User: The target is endoribonuclease YbeY from Leptospiraceae: MFEFSSDFDPNSLPSWLSKPALESRWKILSAFSFPNVNTDLSLVLTDDESIRELNRVRRGKDYATDVLSFPLTFDLTPWELPPRKKENFGPILSLGEIVISWDTCKTQAKSIGHSEEDEFFRLFVHGFLHLIGYDHERGEKDEALMKEKEDLCLDLILGP

The starting minibinder is: MTEKQRKKLKKLAKEGKPIEFFAFLYIAPPEEMTEEDEKEVMEIMRQNKEEFKEAGEEFAEAMSNQDPEFAKALKEALEEL

This is the structural model for those sequences.
């Protein structure tokens, strides 16, 4: 199940930033990461002030950031998730929550020189991979593996 | 189906990217898929029939938990290739 929450008026958002459009992309990412498992994900779109507060309260870091991930299932790795026997699959694997700052997304898109859509899905994929156990801060091997997966995910959900 | 969507599907097929082909159709389905559009999509797949059958079965199986109705519909369409 995919949940989408936004602090913004839906009419002020681009058409591709909607629950149906995001859900179809999430279903592809989930299907290819967990082909035999039903998953849950929550996505929150918010502003810089709100994400800074979350970062401070939940991570002890007092600054805004572009994306935060809050896992509900720990010690996940894509190669070990979940046990391969079907009787070990629960009804739903709850991955957790991704929080994205729309303010920072727009600023970064302008700074980098690509579309807001490209930047948003870059952040979404990044947050998704963190939820499922990828980590680019543990060394060059982990960084390269995460980068490879980011590229594959973006090829699937952005298209050319 | 828009001209942009048509060009994209043809490009993915020409580049040998059938998984991305099905992902694109899933994400950006034509709101109005005419009988002519369906024939065109089938013809694109028939140009590399075995490659598209294999990729389509893979995509349908991957999606079977997340969207079983789509997976079923895709498998049925692949049988017509």
């Amino acid at each position: 199940m995919f949940e989408f929450s936004s602090d913004f008026d839906p009419n002020s958002l681009p058409s591709w930033l909607s629950k149906p459009a995001l859900e179809s992309r999430w279903k592809i990412l989930s299907a290819f990461s967990f082909p035999n498992v039903n998953t849950d994900l929550s996505l929150v779109l918010t502003d810089d002030e709100s994400i800074r507060e979350l970062n401070r309260v939940r991570r002890g870091k007092d600054y805004a950031t572009d994306v935060l991930s809050f896992p509900l299932t720990f010690d996940l790795t894509p190669w070990e998730l979940p046990p391969r026997k079907k009787e070990n699959f629960g009804p739903i694997l709850s991955l957790g929550e991704i929080v994205i700052s729309w303010d920072t997304c727009k600023t970064q898109a302008k700074s980098i020189g690509h579309s807001e859509e490209d930047e948003f899905f870059r952040l979404f994929v990044h947050g998704f991979l963190h939820l499922i156990g990828y980590d680019h801060e543990r060394g060059e091997k982990d960084e390269a593996l995460m980068k490879e997966k980011e590229d594959l995910c973006l090829d699937l959900i952005l298209g050319p | 189906m828009t001209e942009k969507q048509r060009k994209k599907l043809k490009k993915l097929a020409k580049e040998g990217k059938p998984i991305e082909f099905f992902a694109f159709l899933y994400i950006a389905p034509p709101e109005e898929m005419t009988e002519e559009d369906e024939k065109e999509v089938m013809e694109i797949m028939r140009q590399n029939k075995e490659e598209f059958k294999e990729a389509g079965e893979e995509f349908a199986e991957a999606m079977s938990n997340q969207d079983p109705e789509f997976a079923k519909a895709l498998k049925e369409a692949l049988e017509e290739l």

Where do they meet?

Model: Binder helices 2 and 4 cover a target helix bearing hydrophobic Ile28, Ala31 and Phe32 beside basic Arg25 and Lys27. Helices 1 and 2 meet the target's C-terminal stretch, Asp155 to Pro160. All structures and outcomes here are computed, not measured, and real binding may differ.

User: Binder Phe59 rests on target Phe32, while Glu20 grazes target Asp155 and Leu156, and Asp67 grazes target Lys27. What is the expected binding outcome of Glu20Lys, Phe59Asp and Asp67Gly?

Model: Probably greatly diminished binding, with no reliable pose. Putting a carboxylate against target Phe32 is a likely cause, though the three mutations aren't separated.

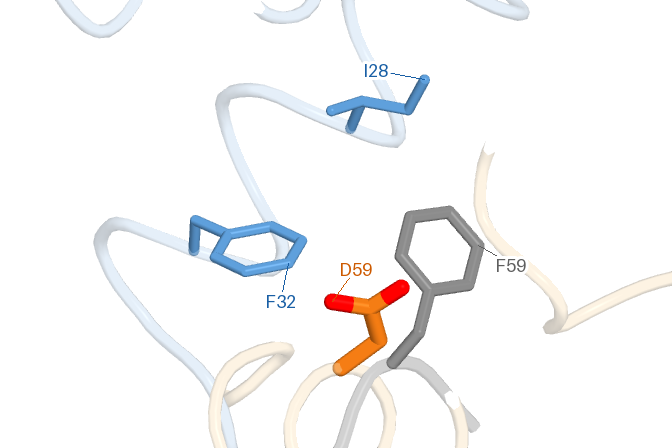
Phe59Asp overlaid on the baseline pose near target Ile28 and Phe32, with the old side chain gray, the new orange and target residues blue. Here and below, any dashes link polar atoms that lie close in one sampled model; only those that persist from model to model count as bonds in the text.

User: In helix 2, Ala23 brushes target Ile28 and Leu156, and Tyr26 lies against target Ser24, Lys27 and Ile28. Any binding benefit from Ala23Arg with Tyr26Gln?

Model: None. The pair is a large predicted liability, leaving the binder's placement uncertain. Arginine may crowd a hydrophobic spot, while glutamine lacks the ring's broad packing surface.

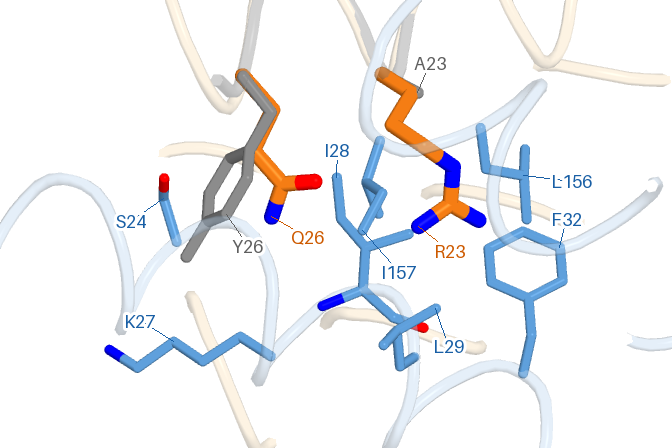
Ala23Arg and Tyr26Gln overlaid on the baseline pose near target Ser24, Lys27, Ile28 and Leu156.

User: Gln66 in helix 4 contacts target Lys27 and Ala31 and hydrogen-bonds to target Ser30. Would Gln66Arg be a step backward?

Model: Yes, predicted binding worsens sharply, and no dependable pose emerges. A positive charge beside target Lys27 is plausibly repelled.

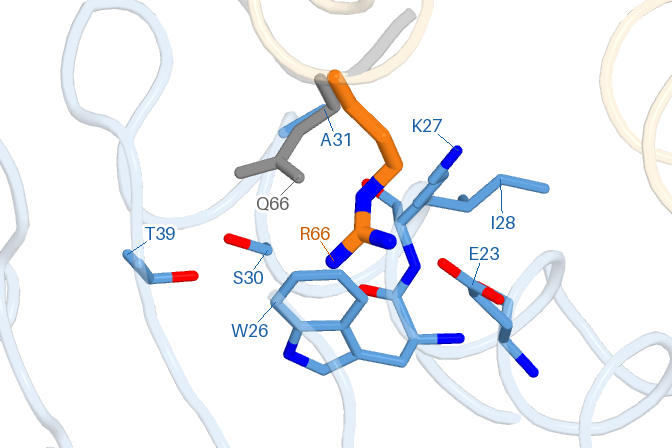
Gln66Arg overlaid on the baseline pose near target Lys27, Ser30 and Ala31.

User: Binder Lys11 and Glu61 skim target Pro160 and Pro35, respectively. What outcome is expected from Lys11Leu and Glu61Leu with Tyr26Thr, which replaces the ring over target Ile28?

Model: Probably much weaker binding. Binder Leu11 has no steady contact, Leu61 skims target Asn36, and Thr26 scarcely reaches target Ser24 and Ile28. Losing the ring likely outweighs new packing by binder Ala23 and Met63.

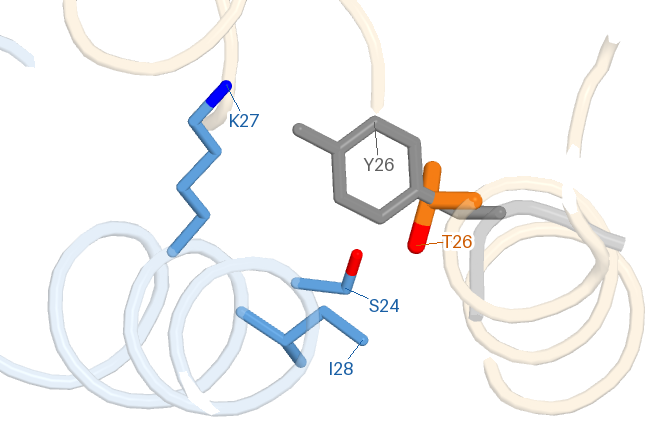
Tyr26Thr beside target Ser24, Lys27 and Ile28.

User: Binder Tyr26 and Met63 both lean on target Lys27 and Ile28. Any benefit from Tyr26Val with Met63Phe?

Model: None, predicted binding falls steeply. Binder Phe63 keeps methionine's partners and Ala23 gains packing on target Ile28, but Val26 retains only that isoleucine. A short, branched side chain again seems a poor substitute for tyrosine, though phenylalanine may share the blame.

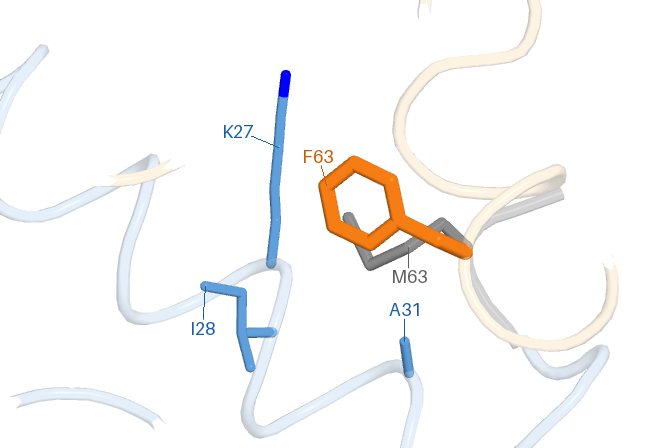
Met63Phe beside target Lys27, Ile28 and Ala31.

User: Lys8 and Lys11 in helix 1 lightly touch the target's tail, and Ala23 brushes target Ile28 and Leu156. Would Lys8Ala, Lys11Ala and Ala23Gly set the binder back?

Model: Yes, modelled binding worsens greatly, without a trustworthy pose. Such light contacts don't explain this. Glycine may destabilize helix 2, or the lysines may supply attraction to the target's acidic end.

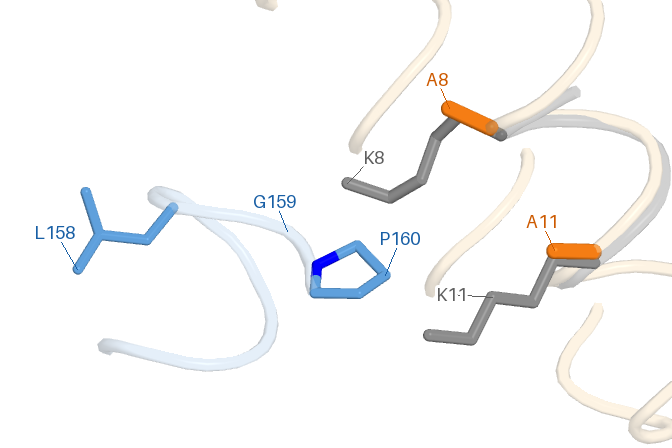
Lys8Ala and Lys11Ala overlaid on the baseline pose near target Leu158, Gly159 and Pro160.

User: Met33, in a binder loop, has no steady target contact. What is the expected outcome of Met33Phe?

Model: Probably improved binding, and the mutation joins the baseline. Phenylalanine makes no lasting target contact either, so the interface doesn't explain the gain. It might steady the binder's own fold.

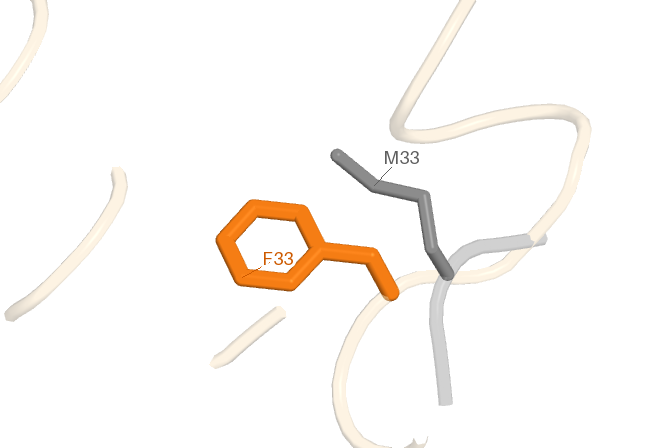
Met33Phe, with the old binder overlaid on the new pose and no target residue close enough to draw.

User: Ile27 in helix 2 nestles against target Arg25, Ile28 and Ile157. Any binding benefit from Ile27Ala?

Model: None. It's a major predicted liability. The pose shifts, alanine meets target Lys27 and Ile28, and binder Ala23 leaves target Leu156. Target Asp155 gains bonds to binder Lys8 and Lys11 but lies near like-charged binder Glu15. Isoleucine's bulk probably holds the binder in register.

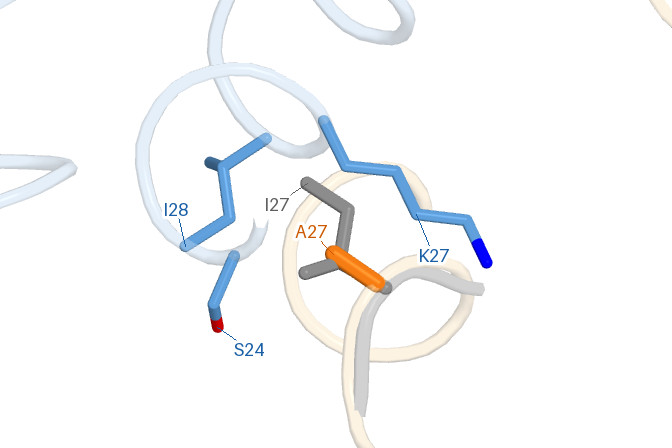
Ile27Ala near target Ser24, Lys27 and Ile28, with the old binder overlaid on the new pose.

User: Binder loop residue Lys17 just reaches target Asp155 and Pro160. Would Lys17Arg be a step backward?

Model: No, the prediction is more like standing still, so the baseline keeps lysine. Arginine forms a salt bridge with target Asp155, perhaps too exposed to water to add much.

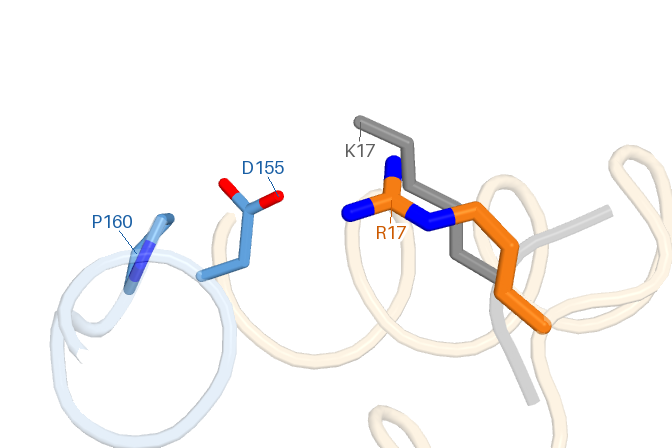
Lys17Arg beside target Asp155 and Pro160.

User: Binder Leu12 sits on target Pro160, and Gln66 meets target Lys27, Ser30 and Ala31. What is expected from Leu12Tyr with Gln66Phe?

Model: Probably severely diminished binding, with no convincing pose. Tyrosine might crowd the target's tail, or phenylalanine might suit its partly polar surroundings poorly. This trial can't distinguish them.

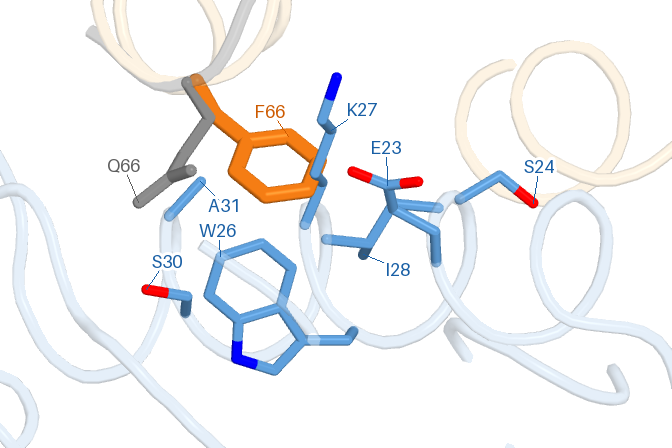
Gln66Phe overlaid on the baseline pose near target Lys27, Ser30 and Ala31.

User: Phe24 in helix 2 lacks a steady target partner, while Gln66 hydrogen-bonds to target Ser30. Any benefit from Phe24Gln with Gln66Val?

Model: Yes, a predicted benefit, and both enter the baseline. Binder Gln24 hydrogen-bonds to the backbone of target Leu156. Valine still covers target Lys27 and Ala31 without the serine bond, and binder Lys8 loses packing on target Gly159. The new backbone bond may drive the gain, but neither mutation is isolated.

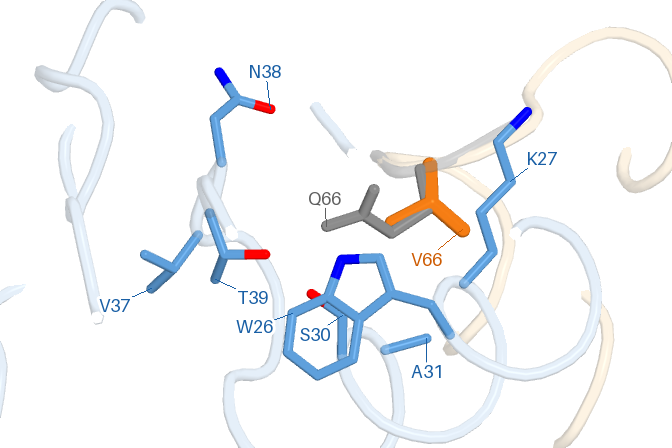
Gln66Val beside target Lys27, Ser30 and Ala31.

User: Besides that Gln24 bond, binder Met63 covers target Lys27 and Ile28, and Asn65 touches target Asn36 and hydrogen-bonds to target Val37 and Asn38. Would Gln24Val, Met63Glu and Asn65Leu be a step backward?

Model: Yes, predicted binding worsens drastically, and the binder can't be placed reliably. Valine and leucine side chains cannot hydrogen-bond, and glutamate brings charge near hydrophobic target Ile28. Any of these could contribute.

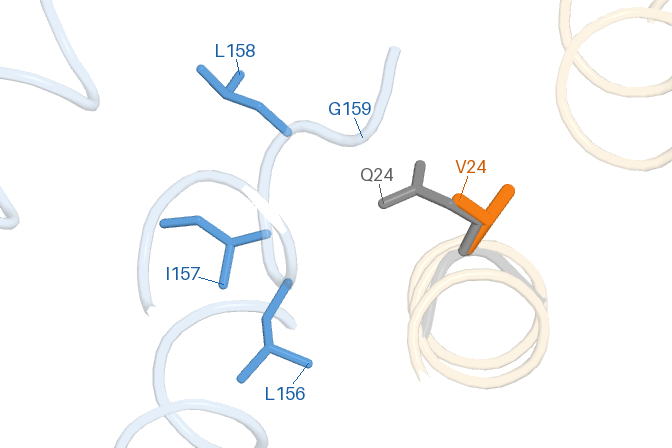
Gln24Val overlaid on the baseline pose near target Leu156 through Gly159.

User: In helix 4, Ala62 contacts target Phe32, Asn65 bonds to the adjoining target loop, and Val66 covers target Lys27 and Ala31. What is expected from Ala62Val, Asn65Thr and Val66Tyr?

Model: Probably unchanged binding, so the baseline stands. Binder Val62 adds target Ala31, while Tyr66 adds packing on target Trp26 and Ser30 and hydrogen bonds to target Val37 and Thr39. Threonine loses asparagine's bonds, possibly cancelling those gains. Binder position 66 apparently has room for a ring.

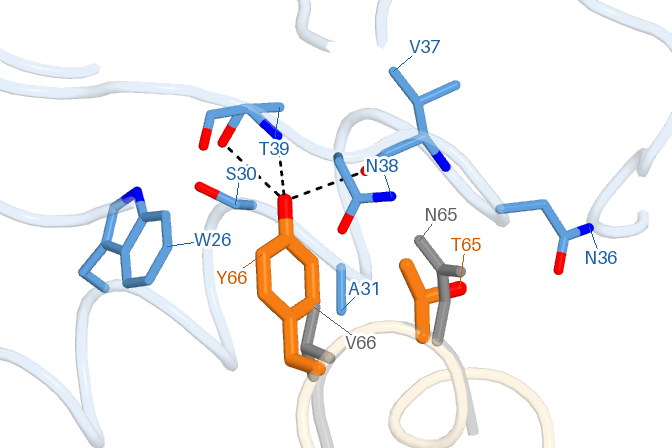
Val66Tyr and Asn65Thr near target Trp26, Ser30 and Asn36 through Thr39.

User: Binder Gln24 bonds to target Leu156, while Met63 and Val66 share target Lys27. Any benefit from Gln24Asn, Met63Leu and Val66Gln?

Model: None. The set is a predicted liability. Binder Gln66 regains its bond to target Ser30, but Asn24 loses the backbone bond, and neither Leu63 nor Ile27 packs against target Ile28. Asparagine and leucine may both lack the necessary reach.

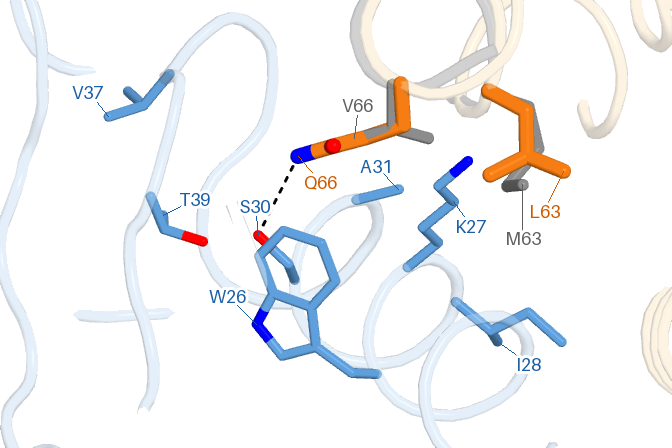
Val66Gln and Met63Leu beside target Lys27, Ile28, Ser30 and Ala31.

User: With binder Gln24 on target Leu156 and Tyr26 across target Ser24, Lys27 and Ile28, would Gln24Asn plus Tyr26Phe be a step backward?

Model: Yes, modelled binding worsens. Phenylalanine keeps tyrosine's packing partners, and binder Asp67 gains a salt bridge to target Lys27. Asparagine again misses the backbone bond, making it the likelier cause, although tyrosine's hydroxyl could matter too.

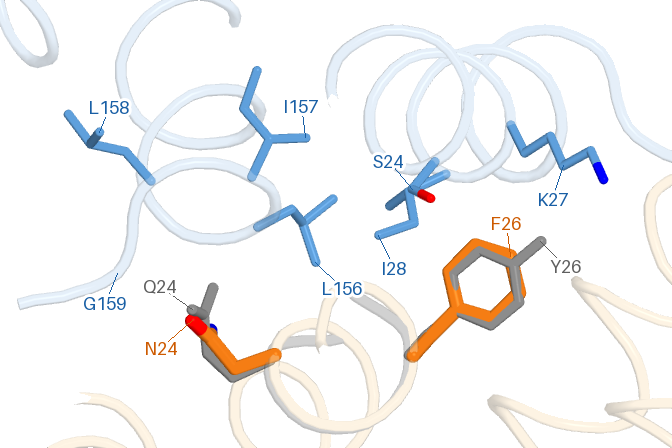
Tyr26Phe and Gln24Asn near target Ser24, Lys27, Ile28 and Leu156.

User: In helix 2, Glu20 presses against like-charged target Asp155, while Pro29 and Pro30 have no steady target contacts. What is the expected outcome of Glu20Thr, Pro29Met and Pro30Lys?

Model: Probably improved binding, and all three join the baseline. Binder Thr20 hydrogen-bonds to target Asp155, Lys30 meets target Ser24, and Met29 stays off the interface. Binder Lys17 gains a salt bridge to target Asp155, Ala23 packing on target Ile28, and Gln24 a bond to target Ile157's backbone, though Asn65 loses its bond to target Asn38. Relieved repulsion may help, as may removing prolines from a helix.

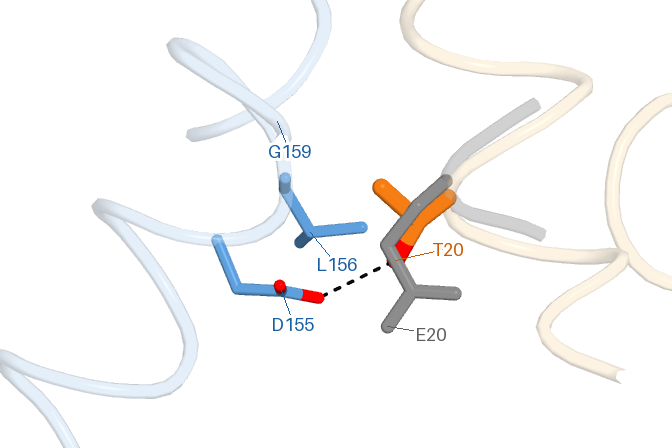
Glu20Thr beside target Asp155, Leu156 and Gly159.

User: Glu32, in a binder loop, makes no lasting target contact. Any benefit from Glu32Asp?

Model: No benefit, no harm in the prediction, and the baseline keeps glutamate. Aspartate also stays off the target and preserves the charge, which probably explains the tie.

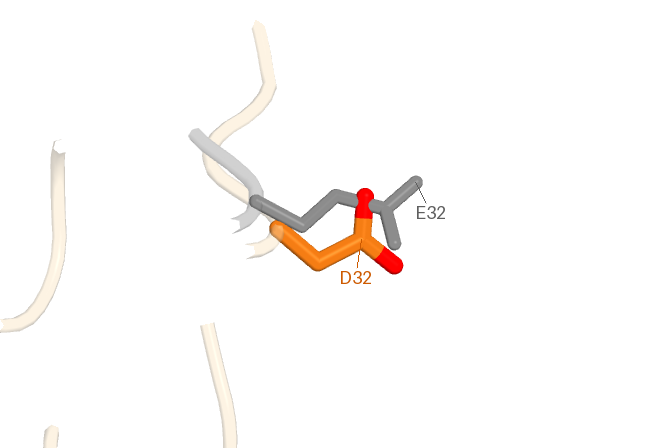
Glu32Asp, with no target residue close enough to draw.

User: Binder Lys4 grazes target Glu117, and Ile27 rests among target Arg25, Ile28 and Ile157. Would Lys4Phe with Ile27Glu set the binder back?

Model: Yes, predicted binding worsens greatly. Phenylalanine finds no steady partner. Glutamate hydrogen-bonds to target Ser24 and Arg25 and forms a salt bridge with the latter, yet loses target Ile157. Binder Tyr26 and Met63 also leave target Lys27. The polar gains apparently can't replace hydrophobic packing, though Lys4Phe may contribute.

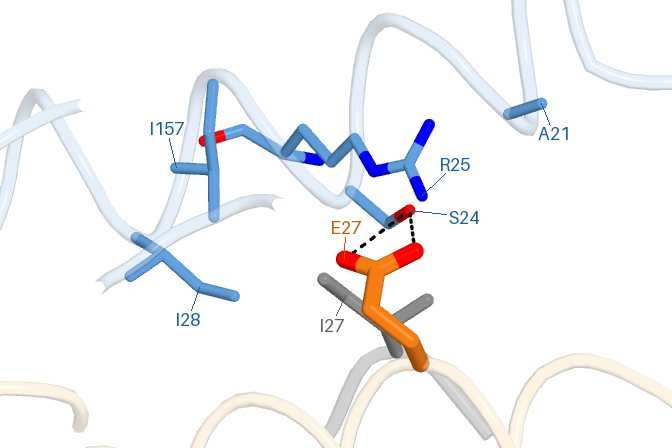
Ile27Glu beside target Ser24, Arg25, Ile28 and Ile157.

User: Which design comes out best overall?

Model: The one carrying Glu20Thr, Phe24Gln, Pro29Met, Pro30Lys, Met33Phe and Gln66Val. Its predicted binding is far better than the starting design's, and its interface is modelled with confidence.

Its sequence is: MTEKQRKKLKKLAKEGKPITFFAQLYIAMKEEFTEEDEKEVMEIMRQNKEEFKEAGEEFAEAMSNVDPEFAKALKEALEEL

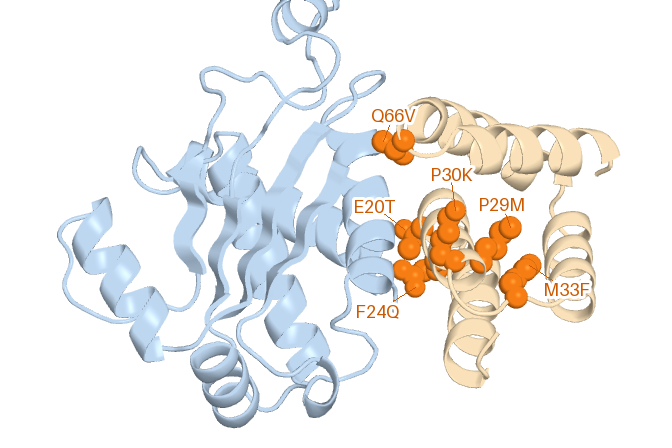
The final complex, with the target pale blue, the binder pale orange and side chains that differ from the start as orange spheres.

User: What does this target want from a binder?

Model: The predictions favor hydrophobic cover over target Ile28, Ala31 and Phe32. On the binder, that means a bulky aliphatic Ile27, an aromatic ring at 26, a long nonpolar Met63 and a small Ala23, with Ile19, Phe59 and Ala62 around target Phe32. Binder position 66 accommodates valine, and apparently tyrosine.

At the edges, they favor polar side chains with suitable reach and charge: binder Gln24 for the backbone of target Leu156 and Ile157, neutral Thr20 and basic Lys17 for target Asp155, and Asn65 for the loop at target Asn36. Binder Lys8, Lys11 and Leu12 cover target Pro160, and away from the interface, binder Phe33 is preferred to methionine.

Single mutations argue against alanine at binder position 27 and arginine at 66. Combined mutations suggest, less firmly, avoiding charges at 23, 27, 59 and 63 and shorter side chains at 24 and 26. An extra salt bridge is not expected to repay the loss of central hydrophobic packing.